The target is a bacterial outer membrane lipoprotein BamD-like domain-containing protein.

Target sequence: MRPSFSFVLLAVALLGCGRPSPDELYRSARKAQLEGKFDRAEEKYRKLLELYPKDDLADDALMGIASVAASRGDSEGVEKAVEELCRRYPGSTRKGEAWLLFAKVSGPERRDALLDTVYRSAVRMGGSRDSLEIAQELLGKLVEMFPGSSLADDALFMLGQIAQNRGRHEEAIARYQDLLKRYPQSEHAYKAQFMIGFIYSEDLHDYAMARKAFKKLLEKYPDCDLAPSAKWMLENMGKPLESVFKVGG

Starting minibinder sequence: MKKLTEAIKKIAKEILKYVIEKTKDDEYITEEEIKEAAKEALIKKLGVDEEQADFLAFKVQRYISWLLL

Modelled complex:
Amino acid sequence: MRPSFSFVLLAVALLGCGRPSPDELYRSARKAQLEGKFDRAEEKYRKLLELYPKDDLADDALMGIASVAASRGDSEGVEKAVEELCRRYPGSTRKGEAWLLFAKVSGPERRDALLDTVYRSAVRMGGSRDSLEIAQELLGKLVEMFPGSSLADDALFMLGQIAQNRGRHEEAIARYQDLLKRYPQSEHAYKAQFMIGFIYSEDLHDYAMARKAFKKLLEKYPDCDLAPSAKWMLENMGKPLESVFKVGG
Amino acid sequence: MKKLTEAIKKIAKEILKYVIEKTKDDEYITEEEIKEAAKEALIKKLGVDEEQADFLAFKVQRYISWLLL
């Protein structure tokens, strides 16, 4: 005797035929990972991918697998997870972070290539309103994870420019100051010092701090190509625009 | 004061066209590229010296960057 459709529906409901939700699997995997139970974390992440390959958390689960592999020092496991992420989820906002994890377990040549890819991706994302915050997060992670990279000062300088263009003046100054402190020999150092003065003068109208910043540029970088502009700013900042230009005679 | 501001606004569209043309072959456009192209355009269009052009380019950079988005 075949059970009726109504009986089957009732039996399913009464048995609580509930596979774990994507959210439950993800949280459970994250908890296991934080507790150092890496095999269990990977198992749950892979279950999420198996049961819910189209869920919004699927690419996050692959990031979790890559992160677990990185914690084990399993560079081959990281590579496979990152390649799967890029292949299965080409639109994922996690790709840059995945490349950073791969770079961390890679030898110098691959690491430099991956970091260049990450940086170029972040620059491209910084040119779009929809991805600016992702670019900032990625560049911040690059500096944190690879402070010795030749791209770390470039990343800090770009973080300052993004913040400045968004009108986040205090953040921009903080990023430029961090560059000056951590990378005093950077080719960006004098530019960062100039931008600090410019933000104080033109955005914050704090002419005392602007004067201090421009004088410091002239003291530390007297021969840089912005030294004449810093002198010009010391003489002209705060004046009405018409008083410092002849336009139209 | 307003006459100078209107002159800068009128030139802003021409500066944007210049920036787009100078960077059209780039895969992506950096803020430094925008600033340098704007500086070149300001010198050519307004005849200002390099320091004045730097000042103006830095002031309009955010505006031009926003228009390119």

Every structure and binding outcome here is predicted by computation, and none is measured.

Per the model, binding after p.Thr23Gln, in the binder's first helix, moves upward relative to the starting design. Neither threonine nor glutamine holds a steady target contact here, so any effect is probably indirect. Elsewhere, binder Glu31 gains a hydrogen bond to target Gln161 and the backbone of binder Leu69 gains one to target Arg129, while binder Glu27 loses its salt bridge to target Arg124. This variant becomes the working design.

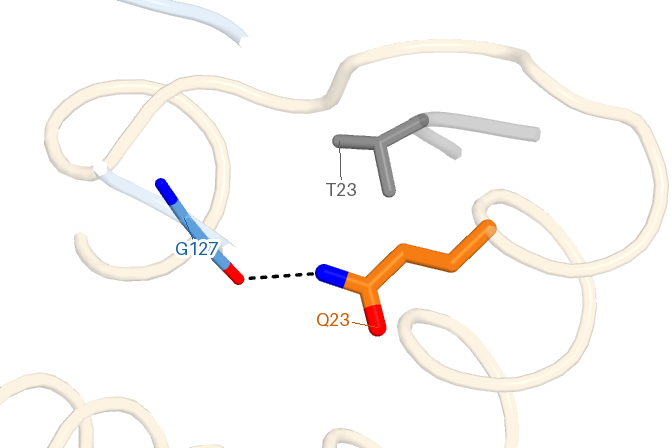
The p.Thr23Gln site near target Gly127, with the old binder laid onto the new pose, the old side chain gray, the new one orange and target residues blue. In every panel, a dashed line is a polar contact in that particular model; the text follows the consensus of the predictions, so the two can differ.

The loop substitution p.Tyr28Val, applied to the working design, yields a binder predicted to be about equivalent. Tyrosine rests against target Val123, whereas the smaller valine leans on target Arg124. One contact replaces another, suggesting that the aromatic ring is dispensable. The working design is unchanged.

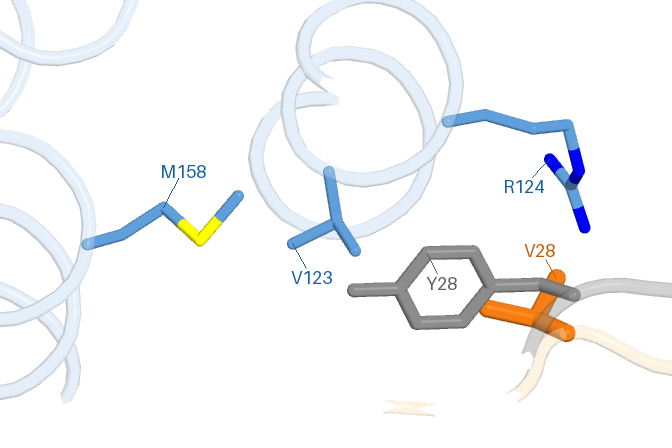
The p.Tyr28Val site with target Val123, Arg124 and Met158.

The bottom line on p.Val48Leu, p.Gln52Leu and p.Leu69Ala together is much poorer predicted binding. In the working design, binder Val48 in a loop and Gln52 in the third helix both meet target Phe245. That glutamine also lies against target Trp232 and hydrogen-bonds to the backbone of target Val244, a bond leucine's side chain cannot make. Alanine trims the binder's terminal leucine, which touches target Asn165. The variant cannot be placed reliably on the target, and no single substitution can be blamed.

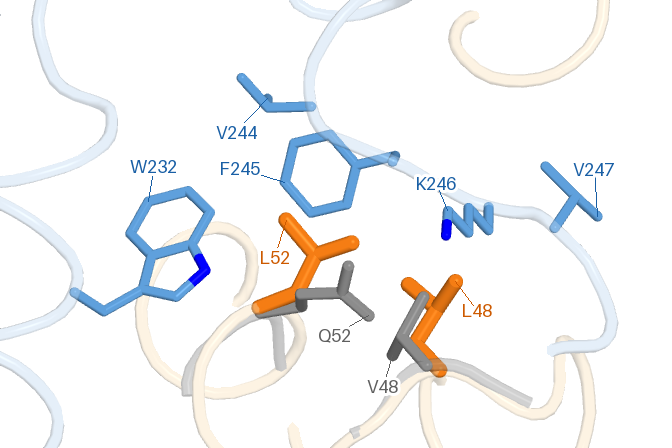
The p.Gln52Leu and p.Val48Leu sites, laid onto the earlier pose, with target Trp232, Val244 and Phe245.

The p.Ser65Glu variant looks, in the prediction, like a long step backward. The small serine in the binder's third helix sits against target Asn165, and with glutamate the model finds no dependable binding arrangement. A longer, charged side chain probably fits poorly where the helix approaches the target so closely.

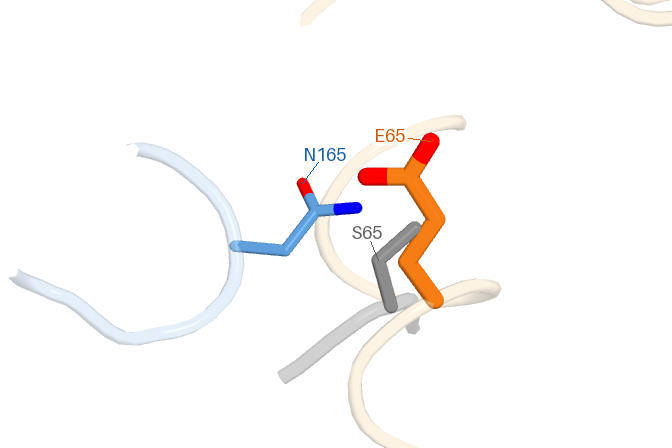
The p.Ser65Glu site with target Asn165.

For p.Phe55Pro, p.Lys59Leu and p.Leu69Ile, the call is that predicted binding is sharply down. Binder Phe55, in the third helix, normally nestles among target Phe198, Glu202, Trp232, Met233, Leu241 and Phe245. Proline removes that ring and tends to disrupt helices, while leucine cannot keep the salt bridge from binder Lys59 to target Glu202. Either could plausibly matter more than the terminal isoleucine, but the effects are not separated, and the variant's placement is uncertain.

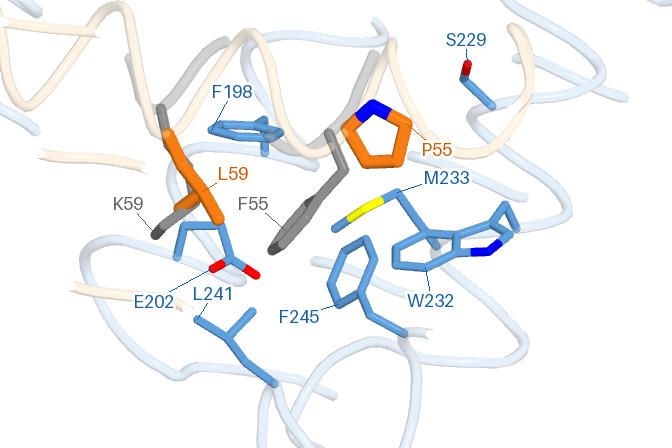
The p.Phe55Pro and p.Lys59Leu sites, laid onto the earlier pose, with target Phe198, Glu202, Trp232 and Phe245.

With p.Leu4Val, p.Ala7Ile and p.Ser65Ala, affinity is estimated to be higher than that of the working design. In the binder's first helix, Val4 keeps leucine's contact with target Phe245 but gives up target Val247. Binder Ile7 now reaches that valine, where alanine had no steady partner. Binder Ala65 stays against target Asn165, so the serine hydroxyl seems unnecessary. Sharing the hydrophobic patch between branched side chains may help, although the credit belongs to the set. All three are carried forward.

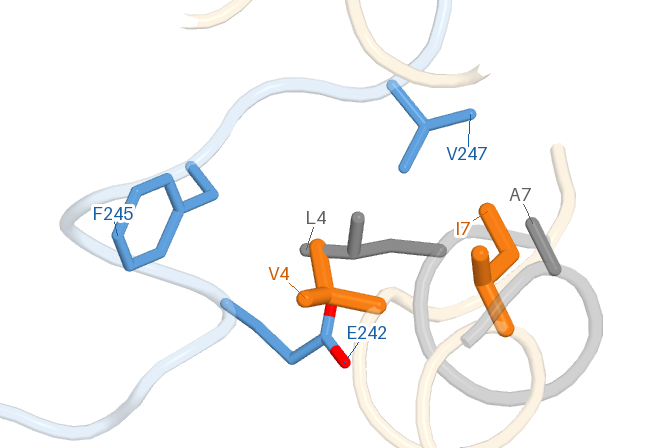
The p.Leu4Val and p.Ala7Ile sites with target Glu242, Phe245 and Val247.

Modelled binding after p.Val4Gln, p.Tyr28Leu and p.Glu51Asn moves steeply downward. Binder Gln4 still meets target Phe245, though with a polar side chain, and binder Leu28 spreads across target Arg120, Val123 and Arg124. In the third helix, binder Glu51 lies along target Pro228, Ser229 and Trp232, but the shorter asparagine keeps only the tryptophan. Binder Phe55 also loses target Phe245. These losses may outweigh the broader loop contact, and the variant is set aside.

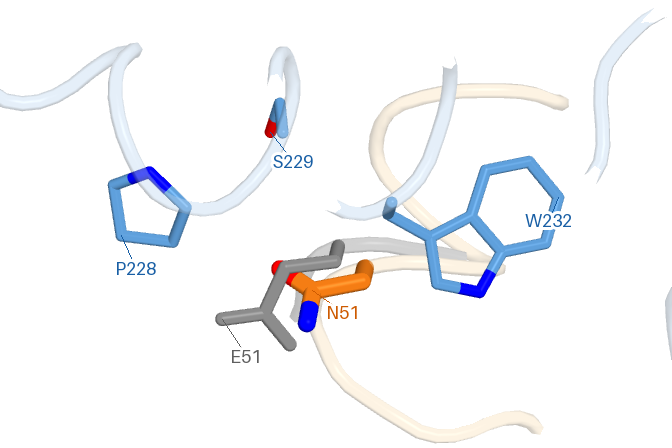
The p.Glu51Asn site with target Pro228, Ser229 and Trp232.

Applying p.Lys3Phe, p.Arg62Lys and p.Leu68Phe yields what is predicted to be a far looser binder. Binder Lys3 and Leu68, near opposite ends of the chain, only graze target Val247 and Arg129, respectively. Binder Arg62, in the third helix, forms a salt bridge with target Asp203 and a hydrogen bond to the backbone of target Gln164. Lysine preserves the charge, while the phenylalanines add bulk at the margins. No trustworthy complex emerges to show which change is responsible.

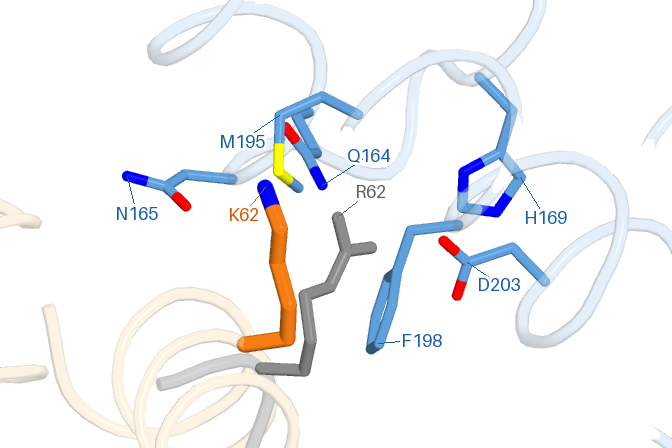
The p.Arg62Lys site, laid onto the earlier pose, with target Gln164, Phe198 and Asp203.

Taken together, p.Tyr28Val, p.Gln52Glu and p.Leu69Phe bring improved predicted binding. Binder Val28 again trades target Val123 for Arg124, and binder Glu52 keeps glutamine's contacts with target Trp232 and Phe245. The largest change is at the binder's terminus. Leucine offered a backbone hydrogen bond to target Arg129, whereas phenylalanine lies across target Gly127, Ser128, Arg129, Leu132 and Asn165. This broad contact is a plausible source of the gain, though it is not tested alone. The variant becomes the working design.

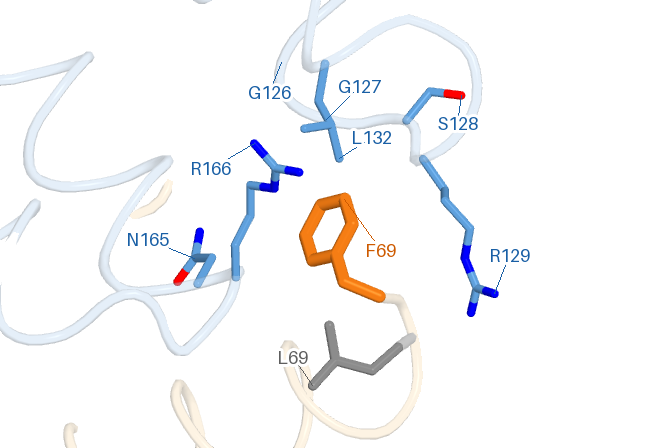
The p.Leu69Phe site with target Gly127, Ser128, Arg129, Leu132 and Asn165.

The variant with p.Glu31Asn, p.Arg62Lys and p.Ile64Val looks like a wash in the model. In the second helix, binder Asn31 retains glutamate's hydrogen bond to target Asn165 but loses contact with target Gln161. Binder Arg62 by now only brushes target Phe198, whereas lysine forms a salt bridge with target Asp203 and a hydrogen bond to the backbone of target Glu202. Binder position 64 has no steady target contact with either residue. The new polar bonds bring no net predicted gain, and the working design stands.

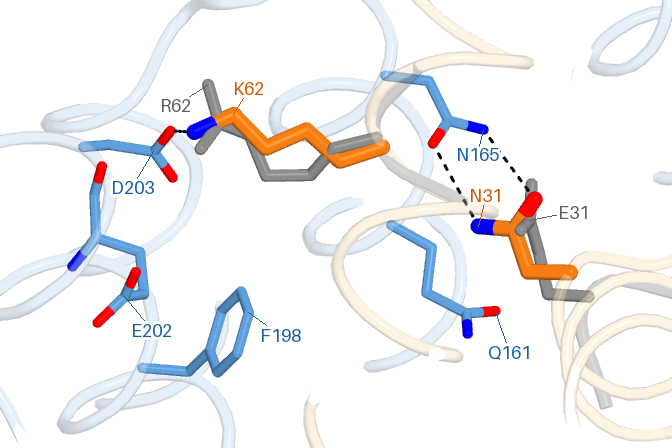
The p.Arg62Lys and p.Glu31Asn sites with target Gln161, Asn165, Glu202 and Asp203.

The call for p.Glu31Asn, p.Glu51Tyr, p.Glu52Gln and p.Arg62Lys is that computed binding is far down. Binder Lys62 makes the same bonds as in the previous variant, and binder Gln52 keeps target Trp232 and Phe245. Binder Asn31 touches target Gln161 but lacks the bond to target Asn165. Binder Tyr51 keeps target Pro228 and Trp232 but loses Ser229. The other three residues have each been tolerated before, so suspicion falls on the tyrosine, without proof.

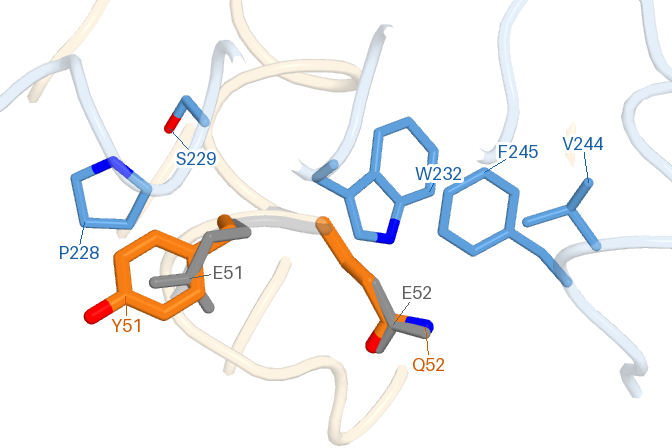
The p.Glu51Tyr and p.Glu52Gln sites with target Pro228, Ser229, Trp232 and Phe245.

The p.Glu51Phe variant's affinity is estimated to be far below that of the working design. Phenylalanine keeps only target Pro228, giving up Ser229 and Trp232, and binder Phe58 loses contact with target Leu226. This single substitution isolates the position. Together with the asparagine and tyrosine variants, it suggests that glutamate's reach and flexibility, and perhaps its charge, suit this surface better than a short amide or a rigid ring.

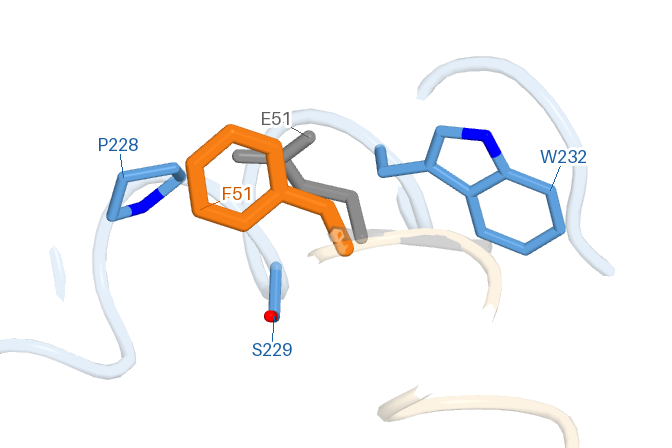
The p.Glu51Phe site with target Pro228, Ser229 and Trp232.

According to the model, binding after p.Arg62Tyr moves strongly downward. Where arginine only skims target Phe198, tyrosine rests against target Gln164, Phe198 and Asp203 and hydrogen-bonds to the glutamine and aspartate. The richer contacts do not explain the loss. One possibility is that a positive charge is valuable near target Glu202 and Asp203 even without a steady salt bridge, which would fit the tolerance of lysine.

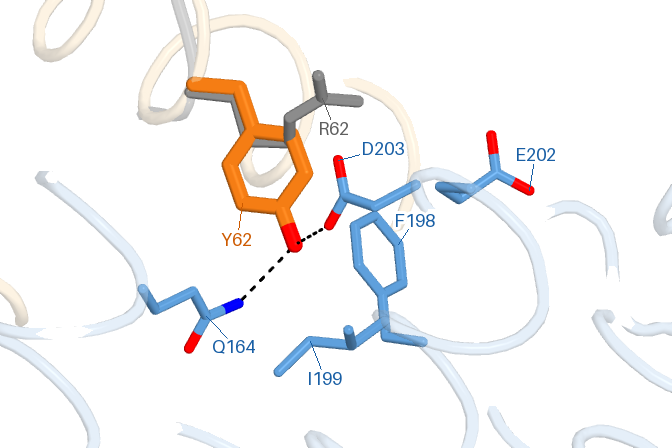
The p.Arg62Tyr site with target Gln164, Phe198, Glu202 and Asp203.

Introducing p.Glu27Thr, p.Val48Trp, p.Asp54His and p.Arg62Ile yields a much looser binder in the prediction. Binder Glu27, in a loop, has no steady partner to lose. However, tryptophan greatly enlarges the side chain beside target Phe245, histidine replaces the third-helix aspartate that hydrogen-bonds to target Ser229, and isoleucine removes the positive charge near target Asp203. Any of these could be costly, and the model cannot settle on how this variant sits.

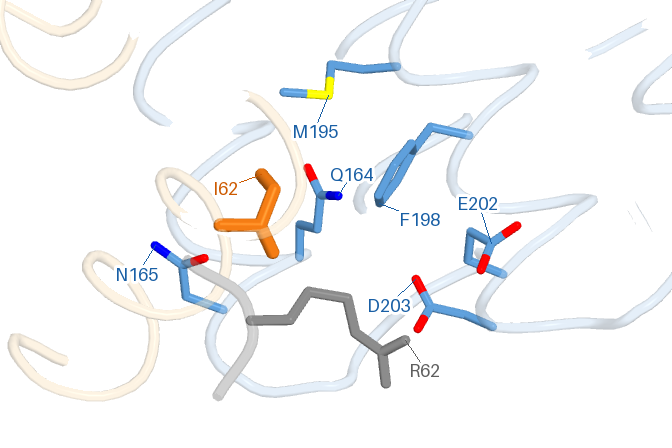
The p.Arg62Ile site with target Gln164, Phe198, Glu202 and Asp203.

For p.Lys3Thr, p.Glu31Asn, p.Ile43Leu and p.Arg62Lys, the bottom line is improved predicted binding. Binder Thr3 rests against target Glu242, where lysine only grazed target Val247. Binder Asn31 keeps both of glutamate's partners, target Gln161 and Asn165, and binder Lys62 again bonds to target Asp203 and the Glu202 backbone. Binder position 43, in the second helix, remains without steady target contact. Binder Asp26 also gains a salt bridge to target Arg124. Since Asn31 and Lys62 gave no gain alongside p.Ile64Val, the threonine or leucine may make the difference. All four are carried forward.

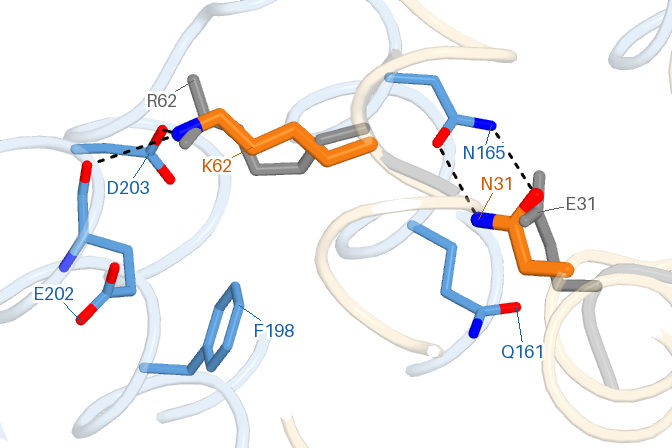
The p.Arg62Lys and p.Glu31Asn sites with target Gln161, Asn165, Phe198, Glu202 and Asp203.

In the model, p.Met1Gly looks like neither a step forward nor a step back. The binder's first residue has no steady target contact as methionine or glycine, so its side chain seems to matter little. The working design keeps methionine.

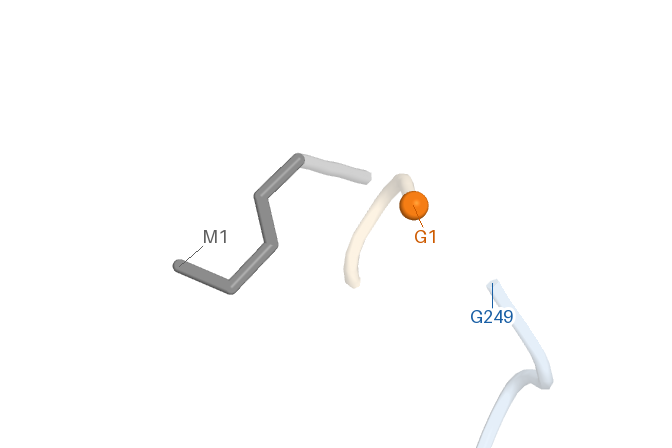
The p.Met1Gly site with target Gly249.

With p.Leu46Trp, p.Leu56Ile, p.Leu68Phe and p.Phe69Ala, the call is that predicted binding is heavily down. Binder Trp46, in the second helix, loses leucine's faint contact with target Val247, while binder Ile56, in the third, preserves the contact with target Phe245. Binder Phe68 lacks the earlier backbone hydrogen bond to target Arg129. Binder Ala69 merely brushes that arginine, abandoning the surface from target Gly127 to Leu132 and Asn165. The lost ring is a likely contributor, though hydrogen bonds from binder Thr5 to target Glu242 and binder Gln23 to target Gly127 disappear too.

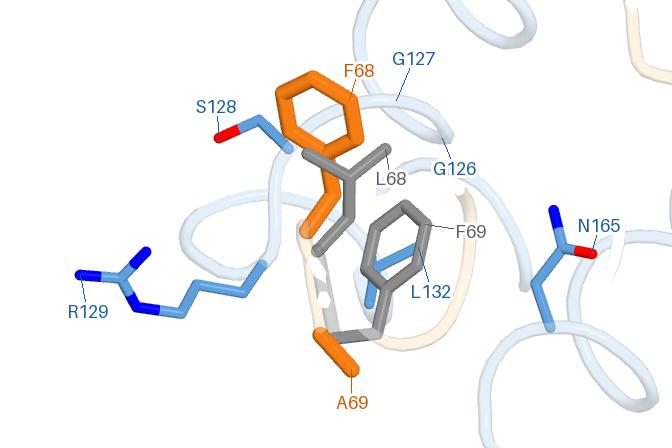
The p.Phe69Ala and p.Leu68Phe sites with target Gly127, Arg129, Leu132 and Asn165.

For the variant carrying p.Thr5Asp, p.Ile8Gln, p.Glu52Tyr and p.Leu67Ile, estimated affinity is lower than that of the working design. In the first helix, binder Asp5 touches target Val244 but loses threonine's hydrogen bonds to target Glu242, perhaps because like charges repel. Binder Gln8, replacing an isoleucine that skimmed target Leu241, bonds to target Ser243 and the Val244 backbone. Binder Tyr52 keeps target Trp232 but trades Phe245 for a bond to the Glu242 backbone, and binder position 67 still only grazes target Arg129. The new bonds may not repay the losses, which include the contacts of binder Val4 with target Leu241 and binder Ile7 with target Val247.

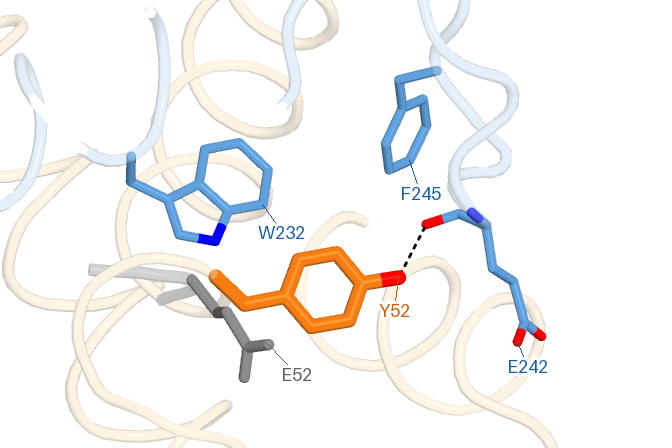
The p.Glu52Tyr site with target Trp232, Glu242 and Phe245.

The best design overall is therefore the working design completed by p.Lys3Thr, p.Glu31Asn, p.Ile43Leu and p.Arg62Lys. It also carries p.Leu4Val, p.Ala7Ile, p.Thr23Gln, p.Tyr28Val, p.Gln52Glu, p.Ser65Ala and p.Leu69Phe. It is predicted to bind far better than the starting design, and its interface is modelled with confidence.

Final sequence: MKTVTEIIKKIAKEILKYVIEKQKDDEVITNEEIKEAAKEALLKKLGVDEEEADFLAFKVQKYIAWLLF

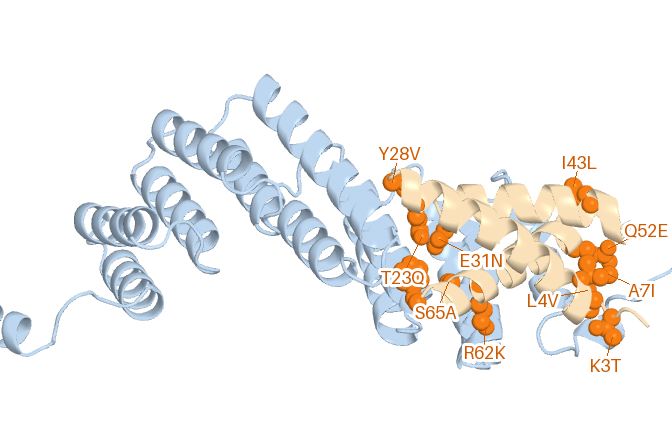
The whole final complex, with the target pale blue, the binder pale orange and side chains that differ from the start as orange spheres.

The predictions favor a binder whose third helix carries the interface. Aromatic rings at binder positions 55 and 58 cover the hydrophobic surface around target Phe198, although neither is tested alone. Along the same helix, the favored binder residues are glutamate at 51 against target Pro228, Ser229 and Trp232, aspartate at 54 for target Ser229, positive side chains at 59 and 62 facing target Glu202 and Asp203, and a small residue at 65 beside target Asn165. A terminal phenylalanine covers the target's surface around Arg129. Around target Phe245 and Val247, the favored design places modest aliphatic side chains at binder positions 4, 7, 48 and 56, with threonines at 3 and 5 meeting target Glu242.

The clearest things to avoid in the binder, each predicted to be very costly alone, are phenylalanine at 51, tyrosine at 62 and glutamate at 65. Proline at 55, alanine at 69 and larger residues at 48 or 68 fare poorly too, but only as parts of combinations. Added contacts alone do not ensure better predicted binding to this target, where size and charge appear to matter at least as much.